# Designing a minibinder for ribosomal protein uL24

Our target was large ribosomal subunit protein uL24, from an unclassified Candidatus Sumerlaeota organism.

Target sequence: MASRIRKGDLVYVASGDDKGVTGRVLTVLPREGKAIVEKVNMVTKHRRARGRGQVGGMVTQEAPIHLSKLALVDPKTSQPVRIRWEIRPDGTKARLSKKSGATI

Starting binder: QRPFTPAERSRGRIMVAVLVQELAEEQGRADEVRRRRREIGKRDDLAALAQLFLELQGADPSRPAANVRIGRPEVREILRQ

In silico complex, binder last:
Amino acid sequence: MASRIRKGDLVYVASGDDKGVTGRVLTVLPREGKAIVEKVNMVTKHRRARGRGQVGGMVTQEAPIHLSKLALVDPKTSQPVRIRWEIRPDGTKARLSKKSGATI
Amino acid sequence: QRPFTPAERSRGRIMVAVLVQELAEEQGRADEVRRRRREIGKRDDLAALAQLFLELQGADPSRPAANVRIGRPEVREILRQ
């Protein structure tokens, strides 16, 4: 199933703990309906110390975020964009901005 | 000076947020600004977002392309206070 949001897209977080942040999509997880977005949905994992005297560590990483929380942004106009699909005569599928008609 | 509709304010908020981050990246302040925007976004504080944009714009007056994007009436009104 083709995703509205693709790797490399610029997105804005419209809800949740990261509301108001923008970032580039690092990867899309289509089966889950999620994406990993750079510096968005940062989680801290704590690894328990093992053995006497060892100190556990904290690791910060981007966790998957639901695509429904993300708004696609046209980097040329800096505005939120809705898309439509166009099937070209050669059979390829283009993603176009509904507002401007430009290929995204 | 008519008030913006909720939809116009929402589009303006997103546009300013994108422009703020672009300026921050050009200035090497991307992580600092992202943290500030996250806190601003939690409060839905459009005035604070506008002030952040003005702060960054004053730090890089040589970037007129970003200023052209701000010329839109809905964005200018948001930035006025």

Every structure and outcome here came from computer prediction, and none was measured at the bench.

## 1. Arg13 to Asp

We began in the binder's first helix, where Arg13, which only grazed target Tyr12, became Asp. Our model estimated that this diminished binding. The variant could not be placed reliably, perhaps because a short, charged side chain suited the aromatic neighbour poorly. The starting binder remained the template, meaning the best design so far.

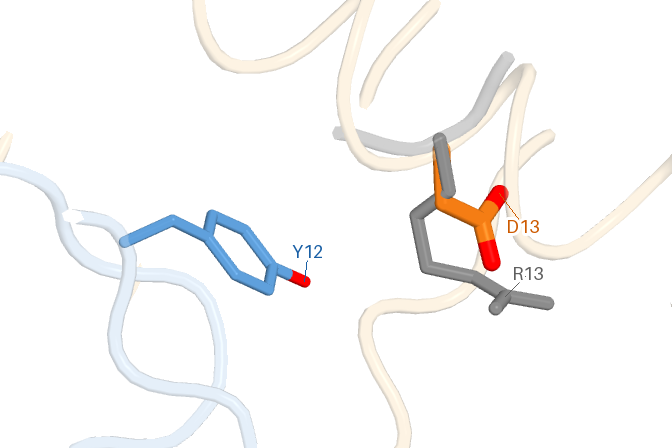
Arg13 to Asp near target Tyr12, laid onto the template's pose, with the old side chain gray, the new one orange and target residues blue. Here and below, any dashes link polar atoms that lie close in one sampled model; the description keeps to bonds found in a majority of the models.

## 2. Asp44 to Ala

Out on a binder loop, Asp44 brushed target Lys19 and was swapped for Ala. The prediction was that, if tested, this design should come out behind the template. No dependable pose emerged, possibly because even a loose attraction between acid and lysine had helped. Asp44 stayed.

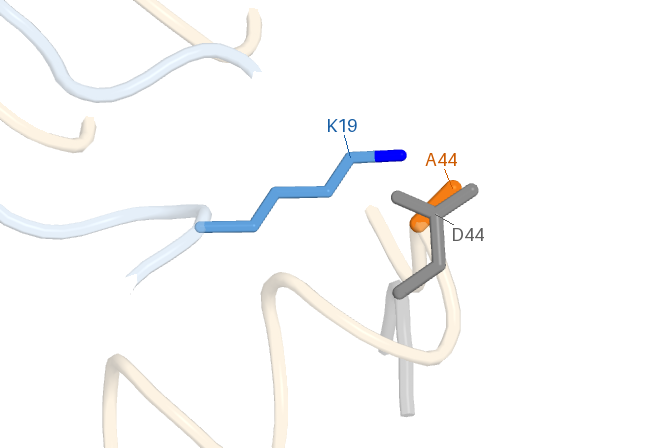
Asp44 to Ala beside target Lys19.

## 3. Met15 to His

Back in the first helix, Met15 rested against target Ser78 and Gln79, and it became His. Set against the template, the variant showed superior predicted binding. His15 kept those contacts, while binder Glu22 gained a hydrogen bond to Ser78. A polar ring may have suited this polar patch better. This design became the template.

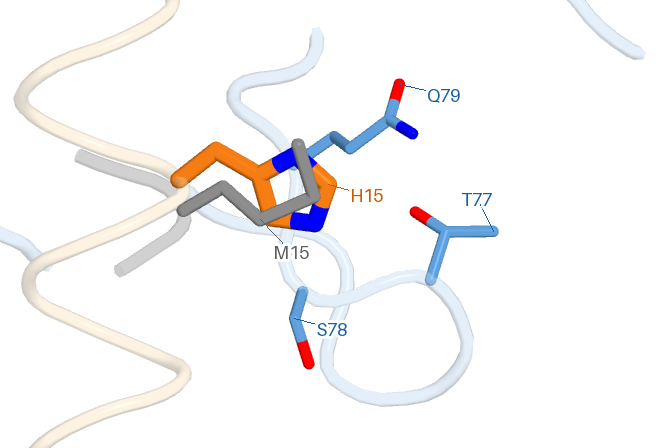
Met15 to His, with target Thr77, Ser78 and Gln79.

## 4. Arg37 to Leu

In the binder's second helix, Arg37 hydrogen-bonded to the backbone of target Gly20 and lay against Val21. Swapping it for Leu likely made a much tighter binder, by the model's account.

Leu37 itself only skimmed target Lys19, Gly20 and Val21. But binder Gln21 now packed against target Thr22, hydrogen-bonding to both its side chain and backbone. Removing the long arginine may have made room for a better polar partner. Leu37 was carried forward.

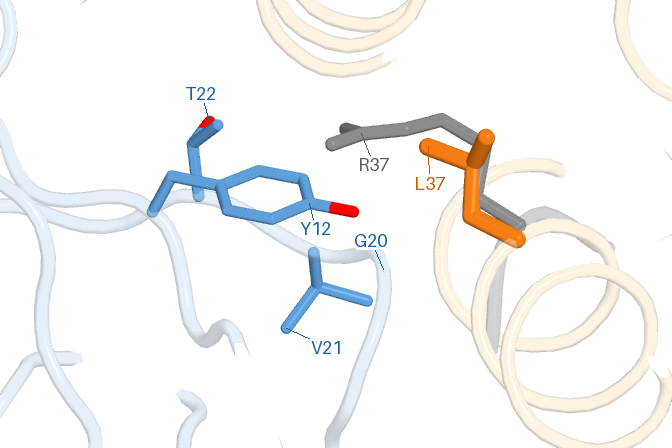
Arg37 to Leu, with target Tyr12, Gly20, Val21 and Thr22.

## 5. Leu19 to Ile

Leu19, in the binder's first helix, had only a glancing contact with target Ser78 when it became Ile. Our model estimated that binding was essentially unchanged. Ile19 made no persistent contact, suggesting that the old one had been worth little. The template kept Leu19.

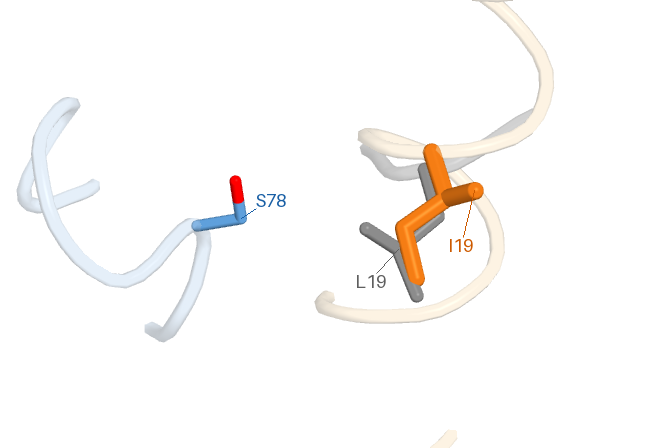
Leu19 to Ile near target Ser78.

## 6. Arg38 to Met

Arg38, in the binder's second helix, packed against target Asp18 and Val21, formed a salt bridge with Asp18 and hydrogen-bonded to the backbone of Lys39. With Met there, the design was expected to finish far behind the template. The model found no convincing pose. Methionine offered length without charge or a hydrogen-bond donor, which probably explained the loss. Arg38 stayed.

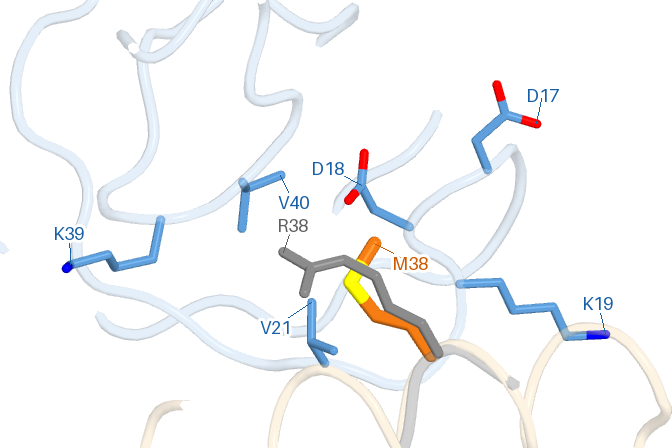
Arg38 to Met, laid onto the template's pose, with target Asp18, Val21 and Lys39.

## 7. Arg11 to Gln

Next, Arg11, which leaned on target Pro80 from the binder's first helix, became Gln. The predicted binding of variant and template was indistinguishable. Gln11 still leaned on the proline, and binder Val18 picked up a contact with target Thr22. Packing here apparently needed no positive charge. We kept the template.

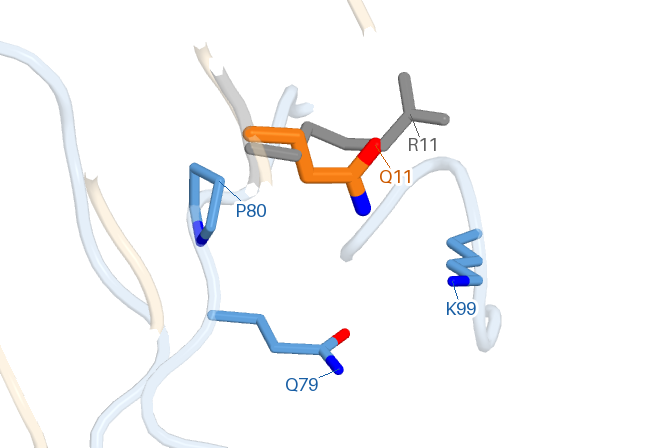
Arg11 to Gln, with target Gln79, Pro80 and Lys99.

## 8. Gly41 to Asn

Gly41, in the binder's second helix, just reached target Lys19 and Gly20. Swapping it for Asn likely made a much looser binder, according to the prediction. Asn41 did pack against both residues, so more contact was no guarantee of improvement. The helix may have needed glycine's tiny size to approach closely. Gly41 stayed.

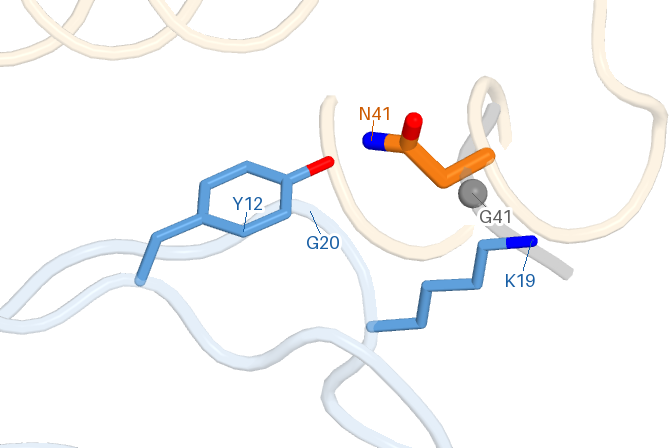
Gly41 to Asn, with target Tyr12, Lys19 and Gly20.

## 9. Arg13 to Met

We returned to binder Arg13, still grazing target Tyr12, and this time it became Met. Our model estimated that the swap boosted binding. Met13 touched the tyrosine just as lightly, but binder Asp44 now formed a salt bridge with target Lys19.

Since Met outdid Arg and Asp fell short, an uncharged, greasy side chain may have fitted best, though the local contacts did not explain the gain. This became the template.

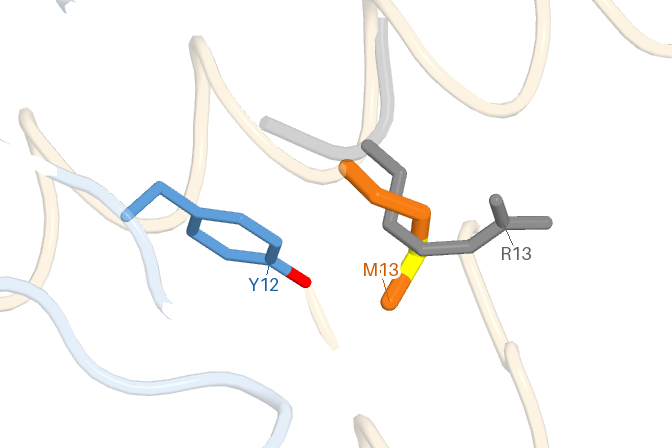
Arg13 to Met beside target Tyr12.

## 10. Arg11 to Lys

Binder Arg11, resting on target Pro80, was now swapped for Lys. The forecast placed this design behind the template. Lys11 kept the proline contact, but both it and binder Arg72 sat near the positive charge of target Lys99. Repulsion was a plausible cause, though Arg11 was positive too, so placement of the charge presumably mattered. Arg11 stayed.

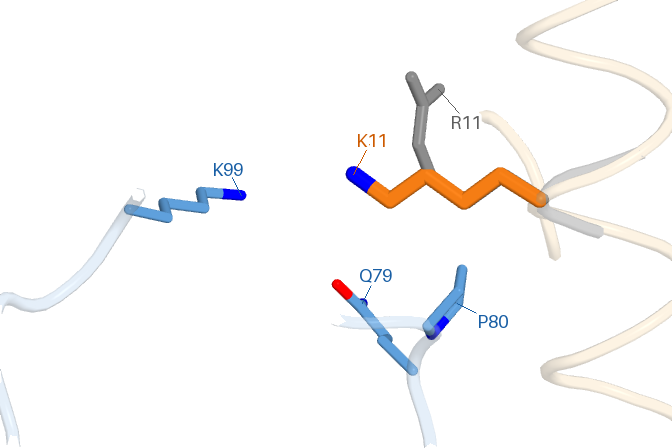
Arg11 to Lys, with target Gln79, Pro80 and Lys99.

## 11. Val18 to His

Val18, in the binder's first helix, nestled against target Val73 and Ser78, and it became His. Compared with the template, its computed binding was inferior. His18 kept Ser78, reached target Leu10 and hydrogen-bonded to Thr22, but lost Val73. The new bond seemingly could not repay the loss of a compact hydrophobic fit. We kept Val18.

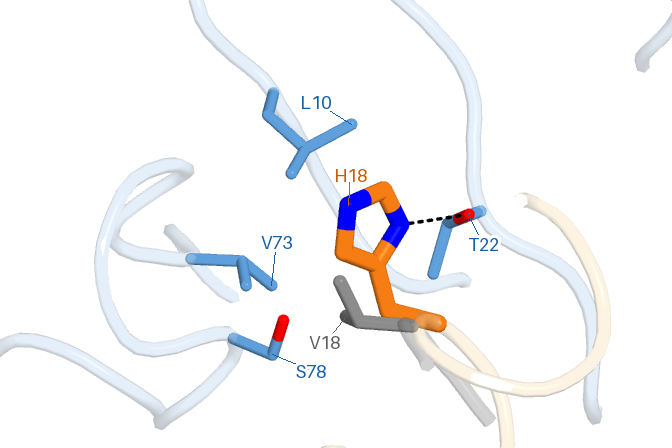
Val18 to His, with target Leu10, Thr22, Val73 and Ser78.

## 12. Ile14 to Arg

One helical turn away, binder Ile14 packed against target Tyr12 and Pro80. Swapping it for Arg was predicted to make a far looser binder. No trustworthy pose remained. A long, charged side chain was probably hard to accommodate against those rings, and Ile14 stayed.

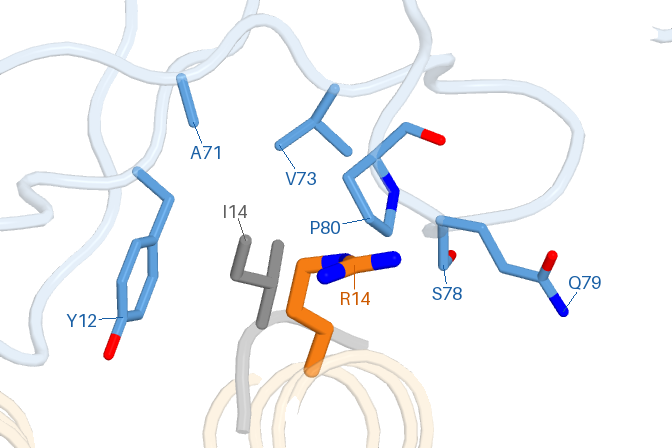
Ile14 to Arg, laid onto the template's pose, with target Tyr12, Val73 and Pro80.

## 13. Leu19 to Met

Binder Leu19, still at the fringe of target Ser78, became Met. Our model estimated that this left binding about where it was. Met19 made the same faint contact, which, together with the Ile result, suggested a tolerant edge position. The template was unchanged.

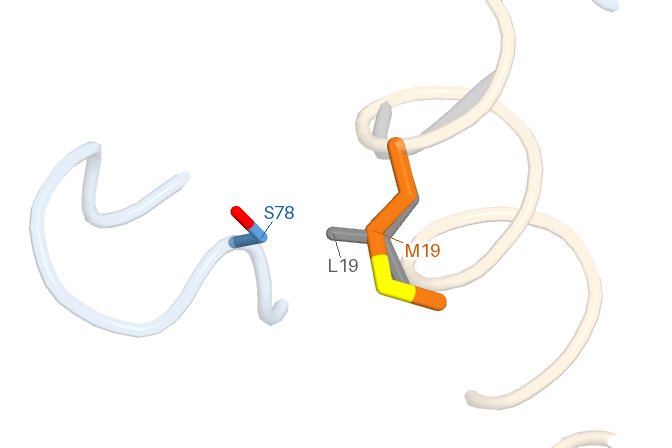
Leu19 to Met near target Ser78.

## 14. Asp44 to Arg

The binder's loop residue Asp44, by now salt-bridged to target Lys19, was swapped for Arg. If tested, this design was expected to trail the template by a wide margin. Arg44 put a positive charge beside the lysine, and a new hydrogen bond from binder His15 to the backbone of target Thr77 did not compensate. With Ala also losing ground, the negative charge appeared to be what counted. Asp44 stayed.

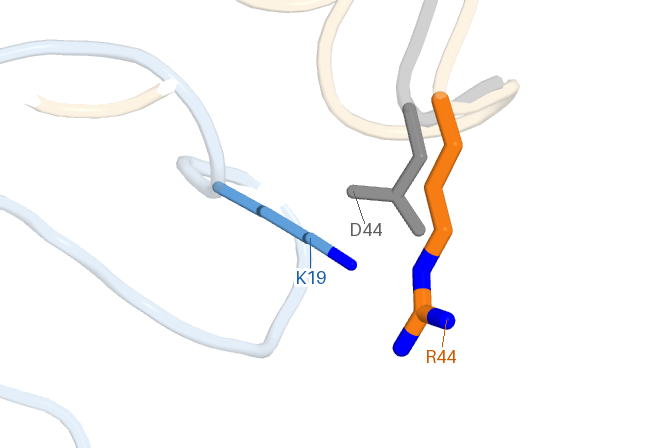
Asp44 to Arg beside target Lys19.

## 15. Ile14 to Thr

Binder Ile14, against target Tyr12 and Pro80, next became Thr. Alongside the template, the variant's modelled binding was inferior. Thr14 still met both residues, but it was smaller and more polar. Taken with the Arg result, this suggested a need for hydrophobic bulk. We kept Ile14.

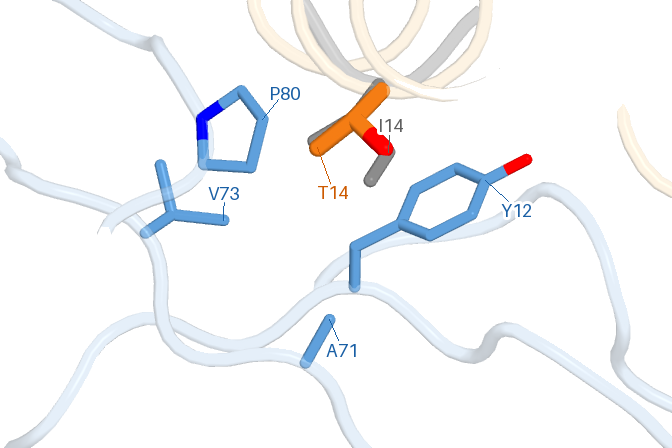
Ile14 to Thr, with target Tyr12, Ala71, Val73 and Pro80.

## 16. Arg38 to Glu

Binder Arg38, which held target Asp18, Val21 and the Lys39 backbone, was swapped for Glu. The prediction pointed to a much looser binder. As with Met, the model could not settle on a pose. Both swaps removed the positive, hydrogen-bonding tip, and Glu would probably also have repelled Asp18. Arg38 stayed.

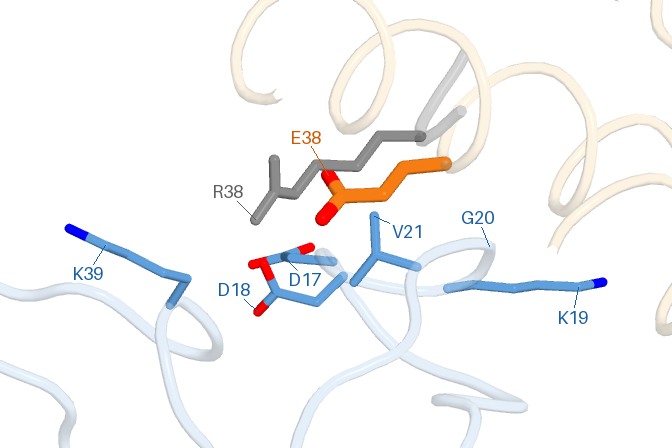
Arg38 to Glu, laid onto the template's pose, with target Asp18, Val21 and Lys39.

## 17. Arg34 to Lys

Arg34, in the binder's second helix, lay across target Val21 and Lys39, and it became Lys. Our model estimated that this diminished binding. Lys34 kept Val21 and hydrogen-bonded to the backbone of target Thr22, but lost Lys39. Since the charge was preserved, arginine's reach and broad, flat tip may have mattered. The template stood.

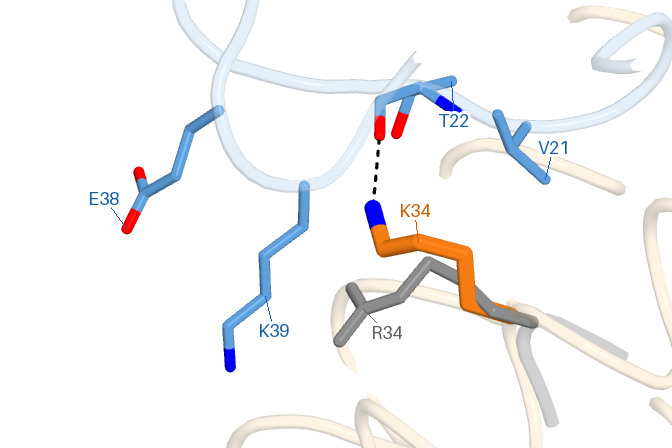
Arg34 to Lys, with target Val21, Thr22, Glu38 and Lys39.

## What the target wanted

The best binder was design 9, which carried Met15 to His, Arg37 to Leu and Arg13 to Met. Its interface was modelled with confidence, and its predicted binding was far better than the starting binder's.

Final binder: QRPFTPAERSRGMIHVAVLVQELAEEQGRADEVRRRLREIGKRDDLAALAQLFLELQGADPSRPAANVRIGRPEVREILRQ

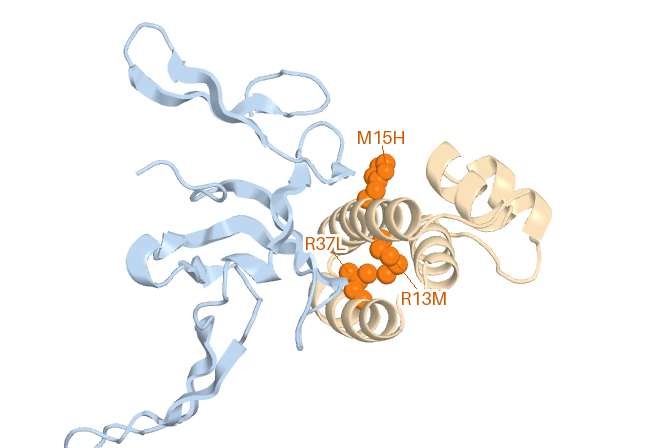
The whole final complex, with the target pale blue, the binder pale orange and the side chains that differ from the start shown as orange spheres.

Along the binder's first helix, the predictions favored hydrophobic packing: Ile14 against target Tyr12 and Pro80, and compact Val18 against Val73 and Ser78. Binder Ala17 also rested on Tyr12, though it was never varied. Around these, they favored uncharged Met13, His15 against target Ser78 and Gln79, and Gln21 hydrogen-bonding to target Thr22, a contact that appeared with Leu at binder position 37. Binder position 11 accepted Arg or Gln, and position 19 took Leu, Ile or Met.

In the second helix and the loop, they favored Arg34 across target Val21 and Lys39, Arg38 paired with target Asp18, tiny Gly41 near target Lys19 and Gly20, and acidic Asp44 facing Lys19.

They counselled against polar or charged swaps at binder positions 14 and 18, Asp at 13, Lys at 11 or 34, added bulk at 41, and losing or reversing the charge at 38 or 44.